Biochemist: This site on a phage protein mixes greasy helical surfaces with charged side chains and a strand whose backbone offers hydrogen bonds. How does one small binder satisfy all three kinds of chemistry?

The target is: MSDKQINYEAIGRCKVLLDKIKVQHLERSKAINELRAVIYSLHQKGNINHVPPEVVVFDTESLTFLVDKIGRTDSDLMRAVSEYNNWCHEAGEKPVKLIEVE

The starting 83-residue minibinder is: SEFVLRMKFFTPEDARRARRLAEQAARVMNEAAASGELTPELIDDLVELLQTEPLARDDNQPEPSPAARARAREIAAKYGIEL

Predicted starting complex, target first:
């Protein structure tokens, strides 16, 4: 077991995990933006129609789907970061720092 | 090189609370529509509530002010919504 063998495997795993982290972080941002757009659509539907054409004016299914998607994406992201940090020292990389913002 | 990830975490418990809030707001709106009581004020109130409560705030969005949180609680109470 040489440094070359361990370094290449760890480097490869970290590269894959970091790409996953970046993709999931972007998907999270997209889902949040979509959720805000659904909330804003309430102004259009309610303000334009003095009598709503249907009982379901509010897109509950889209809201619920996006909320659940964001929750799952955050859970998956935390797992990917944890796994990356388990390998990062053998790859010669620094850990991903998770900083919770207020 | 160092990678720093700054985010407001959205736990499964947070997601459950947010879903319950969204469902309540939808019921209030749909009931008002069915009874002919859907008003711009009701819509504005519910949008403000949904934007103030942590349904989904991105990592760069500031925390709601104490006044905004108080307004959200007032709106929730007005429509019988449990936060």
């Amino acid at each position: 077991m040489s440094d070359k063998q361990i370094n290449y495997e760890a480097i490869g795993r970290c590269k894959v995990l970091l790409d996953k982290i970046k993709v999931q972080h972007l998907e999270r941002s997209k889902a949040i933006n979509e959720l805000r757009a659904v909330i804003y659509s309430l102004h259009q539907k309610g303000n334009i129609n003095h009598v709503p054409p249907e009982v379901v004016v509010f897109d509950t299914e889209s809201l619920t789907f996006l909320v659940d998607k964001i929750g799952r994406t955050d859970s998956d992201l935390m797992r990917a970061v944890s796994e990356y940090n388990n390998w990062c020292h053998e790859a010669g990389e620094k850990p991903v720092k998770l900083i919770e913002v207020e | 090189s160092e990678f720093v990830l700054r985010m407001k975490f959205f736990t499964p418990e947070d997601a459950r609370r947010a879903r319950r809030l969204a469902e309540q707001a939808a019921r209030v709106m749909n009931e008002a529509a069915a009874s002919g009581e859907l008003t711009p004020e009701l819509i504005d109130d519910l949008v403000e509530l949904l934007q103030t409560e942590p349904l989904a705030r991105d990592d760069n969005q500031p925390e709601p002010s104490p006044a905004a949180r108080a307004r959200a609680r007032e709106i929730a109470a007005k429509y019988g919504i449990e936060l």

Structural biologist: We can compare variants, each against the parent sequence, meaning the best design up to that step. All structures and binding outcomes here are computed predictions, unsupported by experiment.

Biochemist: Start with M7→V in the binder's strand. The methionine lies against target R28 and L77, and its backbone pairs with target I99 and V101.

Structural biologist: That is expected to hurt, so methionine stays. Valine keeps the backbone pairing but loses both side-chain contacts. Its branched shape may fit poorly here, though the lost contacts need not be the cause.

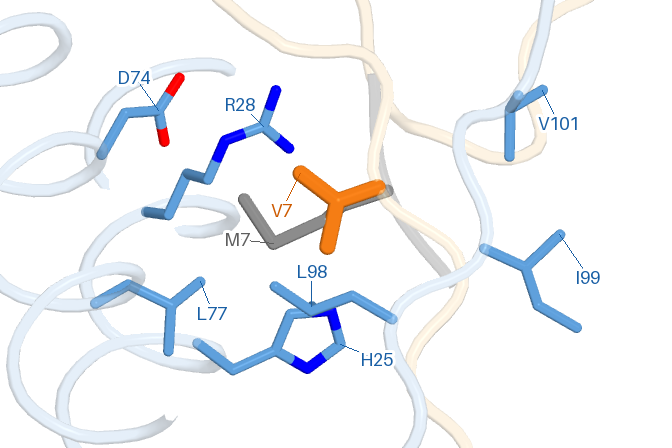
M7→V near target R28, L77, I99 and V101, with the old side chain gray, the new one orange and target residues blue. Here and below, any dashes link polar atoms that lie close in one sampled model; only those that persist from model to model count as bonds in the text.

Biochemist: What about A15→Q in the first helix, where alanine only grazes target V67 and G71?

Structural biologist: This is expected to be a much stronger binder, and it becomes the parent sequence. Glutamine settles against target G71. Glycine has no side chain, so the longer residue plausibly fills a hollow that alanine leaves open.

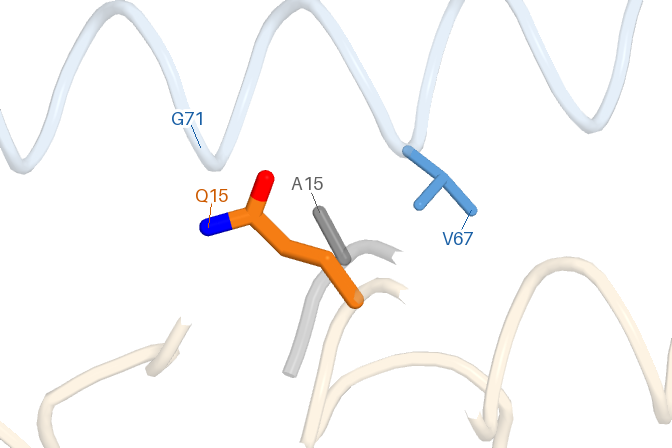
A15→Q beside target V67 and G71.

Biochemist: In that same helix, take A22→K/A34→N. A22 touches target L63, while A34 has no lasting partner.

Structural biologist: The pair is predicted to weaken binding greatly and is dropped. No reliable bound arrangement emerges, so there are no new contacts to read. A long, charged lysine against a hydrophobic surface is my suspect, but the mutations aren't separated.

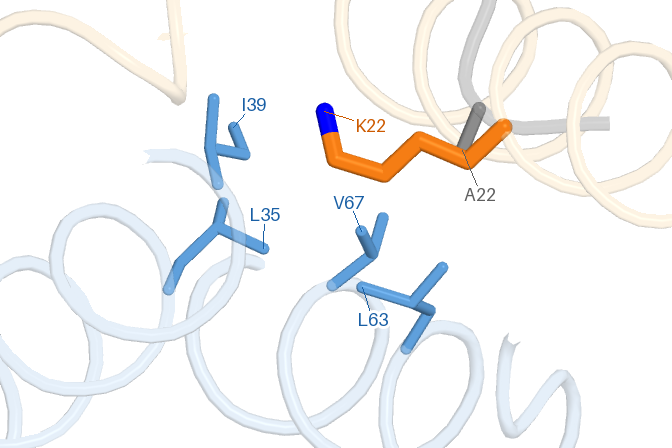
A22→K with target L35, I39, L63 and V67.

Biochemist: How does V4→Y/A22→L/V47→Y fare? V4 in the strand meets target I99, A22 meets target L63, and V47 in the second helix meets target L42 and H43.

Structural biologist: It is expected to be a weaker binder, and the parent sequence stands. Y4 adds target K97, L22 still touches target L63, and Y47 trades target L42 for I39 and Y40. Binder I43 also loses target L42. The added bulk may disturb the helices' fit, though no single mutation can be blamed.

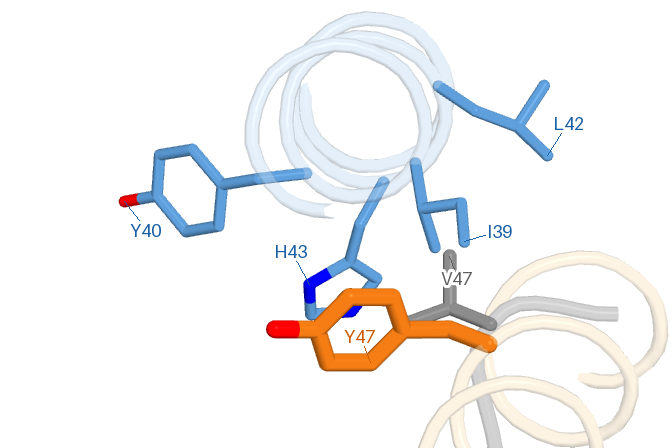
V47→Y among target I39, Y40, L42 and H43.

Biochemist: And A26→L? That first-helix alanine rests on target F58 and T60.

Structural biologist: Predicted binding is about unchanged, so it isn't adopted at this step. Leucine reaches target L42 and L63 but gives up F58, while binder I43 loses target L42. The gains and losses may cancel.

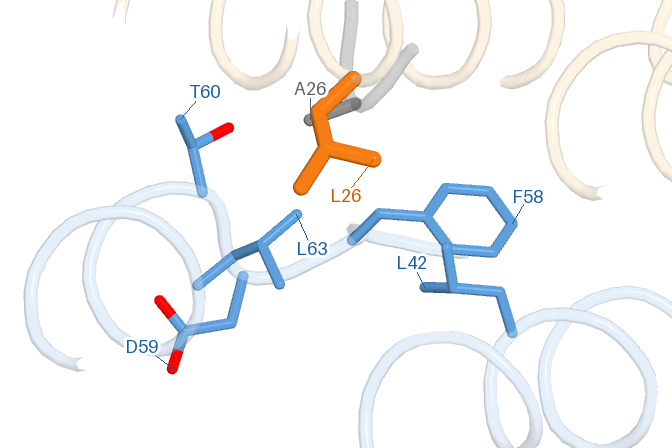
A26→L near target L42, F58, T60 and L63.

Biochemist: Consider M7→V/M29→F/A34→D. Here M7 touches target R28, D74 and L77, M29 in the first helix touches target L42, K45 and F58, and A34 is free.

Structural biologist: Together they are expected to hurt, and none is kept. V7 holds target R28 and gains L98 but loses D74 and L77. F29 exchanges target K45 for V56, and D34 finds no partner. Valine's earlier showing could account for this, leaving the other two unresolved.

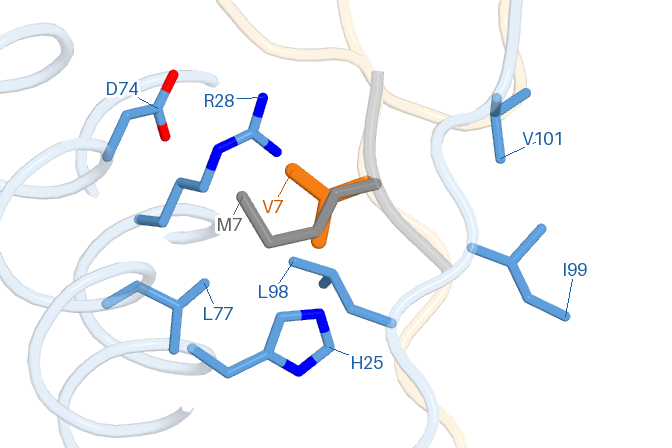
M7→V with target R28, D74, L77 and L98.

Biochemist: What does L5→M do? This strand leucine sits among target H25, L77 and L98, with backbone bonds to target K97 and I99.

Structural biologist: It is predicted to weaken binding, so leucine remains. Methionine retains those contacts and adds target I21, while binder F3 loses target L18. The contacts don't clearly explain the result; ordering a more flexible side chain may carry a cost.

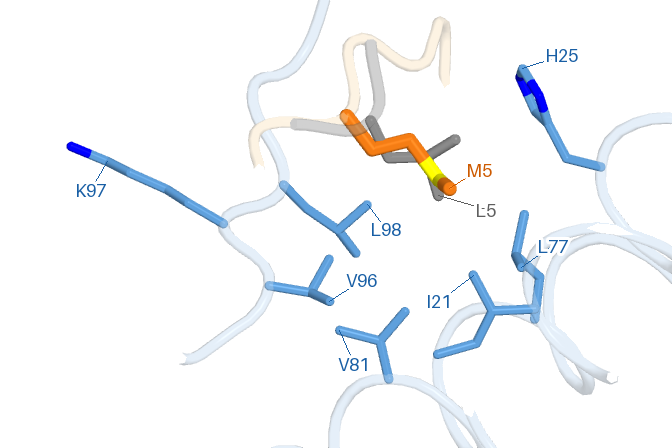
L5→M among target I21, H25, L77 and L98.

Biochemist: Now F9→P/A26→L. F9, in the loop after the strand, contacts target M78 and E100, and A26 contacts target F58 and T60.

Structural biologist: This pair is predicted to strengthen binding, and both join the parent sequence. P9 keeps only target E100, while L26 holds target F58 and T60 and adds L63. Binder Q15 shifts from target G71 to a hydrogen bond with target D68. Since leucine alone makes little difference, proline seems to matter, at least alongside it, perhaps by stiffening the loop.

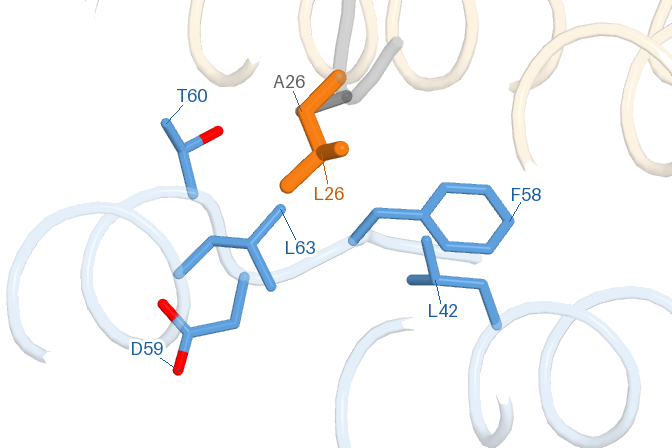
A26→L beside target F58, T60 and L63.

Biochemist: What of K8→L/L50→F/D58→K? The loop residue K8 bonds through its backbone to target R28, L50 in the second helix touches target I39, and D58 in the following loop forms a salt bridge with target R36.

Structural biologist: That is expected to hurt badly, and the set is discarded. L8 preserves the backbone bond and F50 still meets target I39, but K58 puts a positive charge beside target R36. Turning attraction into repulsion is the likeliest cause, although it isn't isolated.

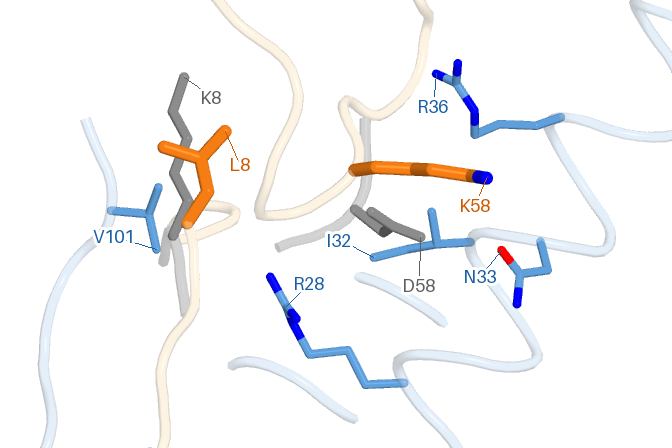
K8→L/D58→K near target R28, I32, R36 and V101.

Biochemist: And L50→R/D58→A, changing those same partners of target I39 and R36?

Structural biologist: The variant is expected to be a far weaker binder, so neither mutation stays. The complex can't be placed with confidence. Plausibly it suffers both from a charge on a greasy patch and from losing the salt bridge.

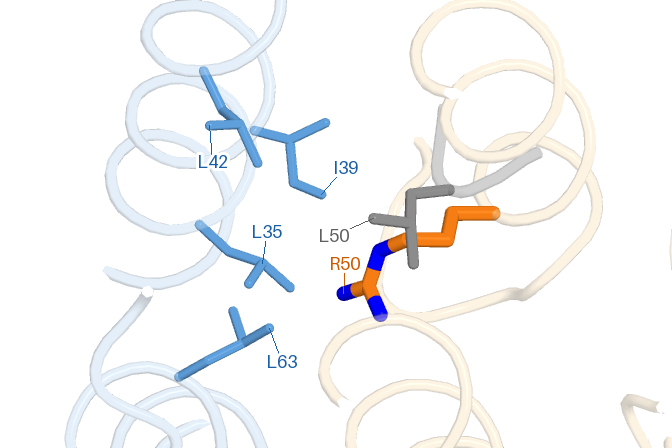
L50→R with target L35, I39, L42 and L63.

Biochemist: Take R57→Y, in the loop after the second helix. The arginine just brushes target I32.

Structural biologist: It is expected neither to help nor to hurt, and the parent sequence holds. Tyrosine only skims target I32 and R36, so probably neither side chain contributes much here.

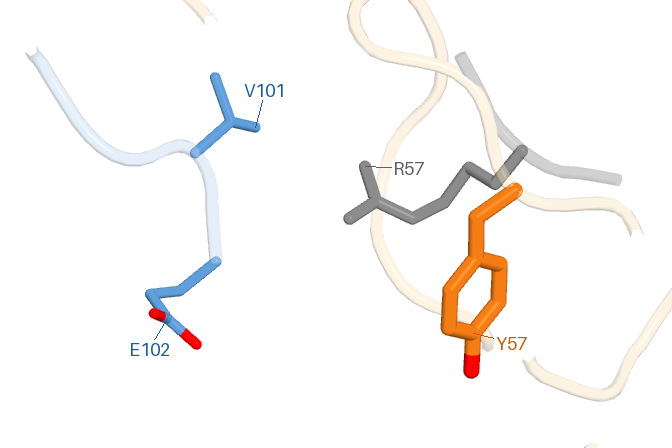
R57→Y shown with target V101 and E102.

Biochemist: How about A33→V/E63→H? A33 in the first helix touches target V56, and the loop residue E63 lies against target E102.

Structural biologist: Binding is predicted to stay much the same, and neither is retained. V33 adds target F58, and H63 makes a hydrogen bond to the backbone of target E102. These additions may be too peripheral to count for much.

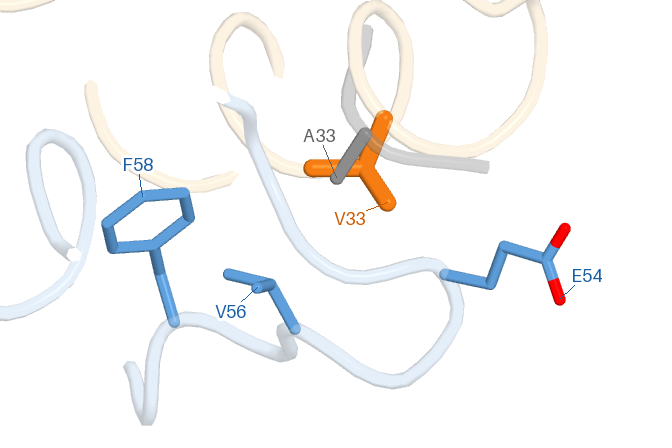
A33→V near target E54, V56 and F58.

Biochemist: What happens with R57→N, again replacing that glancing contact with target I32?

Structural biologist: No real change is expected, so arginine stays in the parent sequence. Asparagine makes only faint contact with target R28 and I32, which suggests a tolerant position.

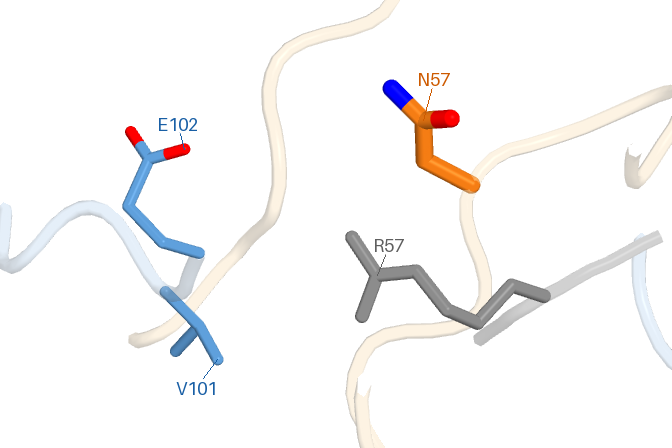
R57→N shown with target V101 and E102.

Biochemist: Then F10→M/A33→V. The loop residue F10 covers target V67, I70, G71 and D74, and its backbone bonds to that aspartate. A33 touches target V56.

Structural biologist: These are predicted to weaken binding and are left out. M10 keeps the backbone bond but loses the ring's packing, and V33 moves to target F58. Binder M7 also loses its pairing with target V101, and Q15 its bond to target D68. As V33 is tolerated in another combination, I suspect the missing ring, whose broad face suits this helical surface.

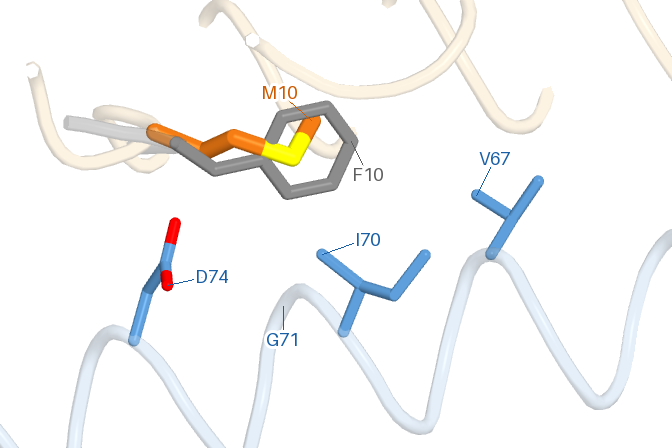
F10→M against target V67, I70, G71 and D74.

Biochemist: What about L5→M/Q61→E/E63→R? L5 meets target H25, L77 and L98. In the loop, Q61 hydrogen-bonds to target R36 and E63 touches target E102.

Structural biologist: This is expected to bind about as well as the parent sequence, which is kept. M5 preserves leucine's contacts, E61 forms a salt bridge with target R36, and R63 forms one with target E102. Better charge matching might offset methionine's earlier cost.

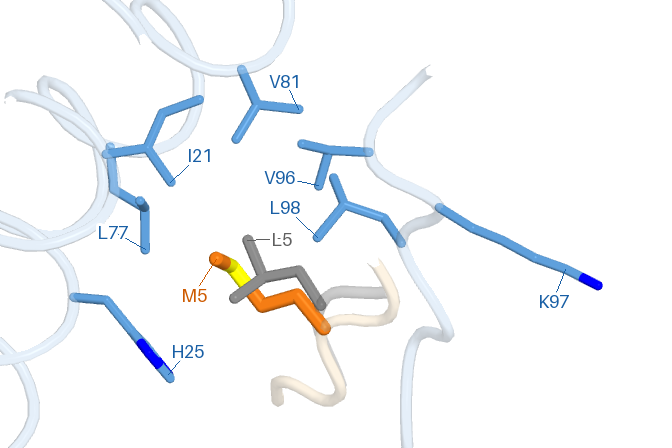
L5→M with target H25, L77, K97 and L98.

Biochemist: And M7→A? The methionine now touches target R28, L77, M78 and L98, besides pairing with target I99 and V101.

Structural biologist: Predicted binding hardly moves, and alanine isn't adopted. The side-chain contacts and the bond to target V101 disappear, while binder R6 gains a backbone bond to target H25. The contacts don't explain this tolerance. Valine's trouble may therefore be its shape more than its shortness, although the parent sequences differ.

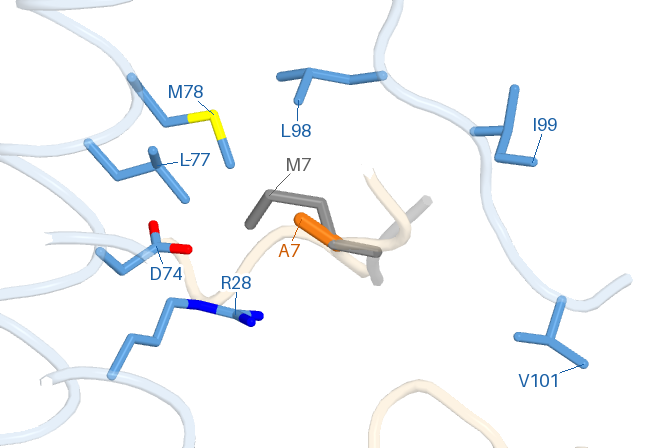
M7→A near target R28, L77, M78, L98 and V101.

Biochemist: Consider P54→L/R57→Y/E63→P. P54 in the second helix has no persistent target contact, R57 grazes target I32, and E63 touches target E102.

Structural biologist: The combination is expected to help, and all three enter the parent sequence. L54 nestles against target L35 and I39, Y57's backbone bonds to target R28, and P63 scarcely reaches target E102. Leucine is an attractive explanation, since it covers hydrophobic surface and generally suits a helix better than proline. Still, this step doesn't isolate it.

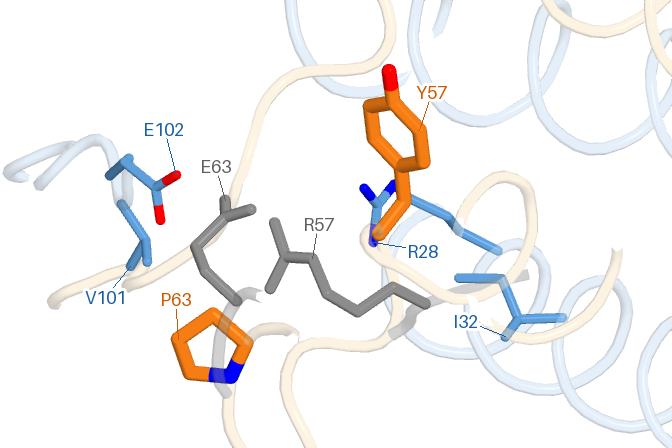
R57→Y/E63→P with target R28, I32, V101 and E102.

Biochemist: What does D44→L do? This second-helix aspartate leans on target H43 and hydrogen-bonds to it.

Structural biologist: It is expected to make little difference, so aspartate remains. Leucine touches the histidine without the hydrogen bond, suggesting that the bond is dispensable or that nonpolar contact compensates.

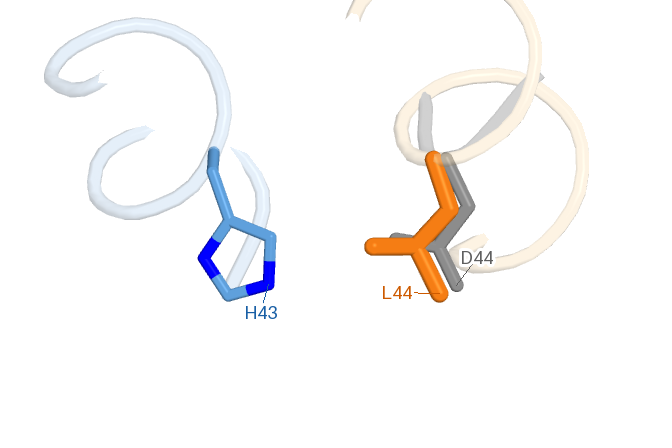
D44→L beside target H43.

Biochemist: And P9→A/D44→E/Y57→R? P9 touches target E100, D44 bonds to target H43, and Y57's backbone bonds to target R28.

Structural biologist: That is expected to be a weaker binder, and none carries forward. All three contacts fade: A9 only grazes target R28, D74 and E100, E44 skims target H43, and R57 brushes target R28 and I32. Positions 44 and 57 tolerate other single changes, so losing proline's rigidity is a reasonable but unproven explanation.

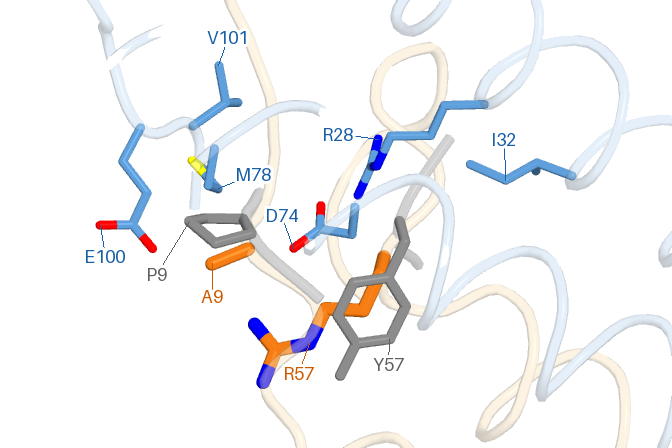
P9→A/Y57→R near target R28, I32, D74 and E100.

Biochemist: Which design comes out best overall?

Structural biologist: The one carrying F9→P/A15→Q/A26→L/P54→L/R57→Y/E63→P. It is expected to be a much stronger binder than the start, and its interface is modelled with confidence.

Its sequence is: SEFVLRMKPFTPEDQRRARRLAEQALRVMNEAAASGELTPELIDDLVELLQTELLAYDDNQPPPSPAARARAREIAAKYGIEL

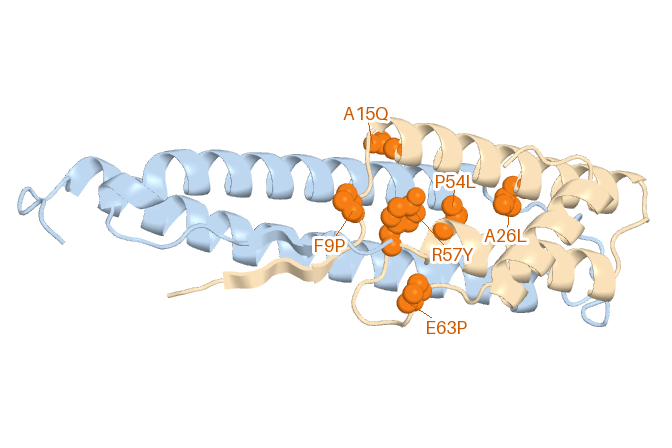
The whole final complex, with the target pale blue, the binder pale orange and side chains that differ from the start as orange spheres.

Biochemist: So what does this target want from a binder?

Structural biologist: The predictions favor a strand that pairs with the backbone of target K97, I99 and V101, with leucine at binder position 5 and methionine or alanine at 7. After it, they favor proline at 9 and probably an aromatic ring at 10. Glutamine at 15, near target D68 and G71, gives the clearest single gain.

Along the helices, the favored design uses nonpolar A22, L26, M29, V47, L50, L54 and L55 to cover target L35, I39, L42, F58 and L63, while acidic D58 answers target R36. Much of that evidence comes from combined mutations, and L55 is never varied. Binder positions 44 and 57 look more forgiving.

The predictions argue against valine at 7 and against methionine at 5 on its own. With less certainty about individual blame, they also disfavor losing the ring at 10, enlarging 4, 22 and 47 together, and placing positive charge at 22, 50 or 58, where it would face the target's hydrophobic surface or its R36.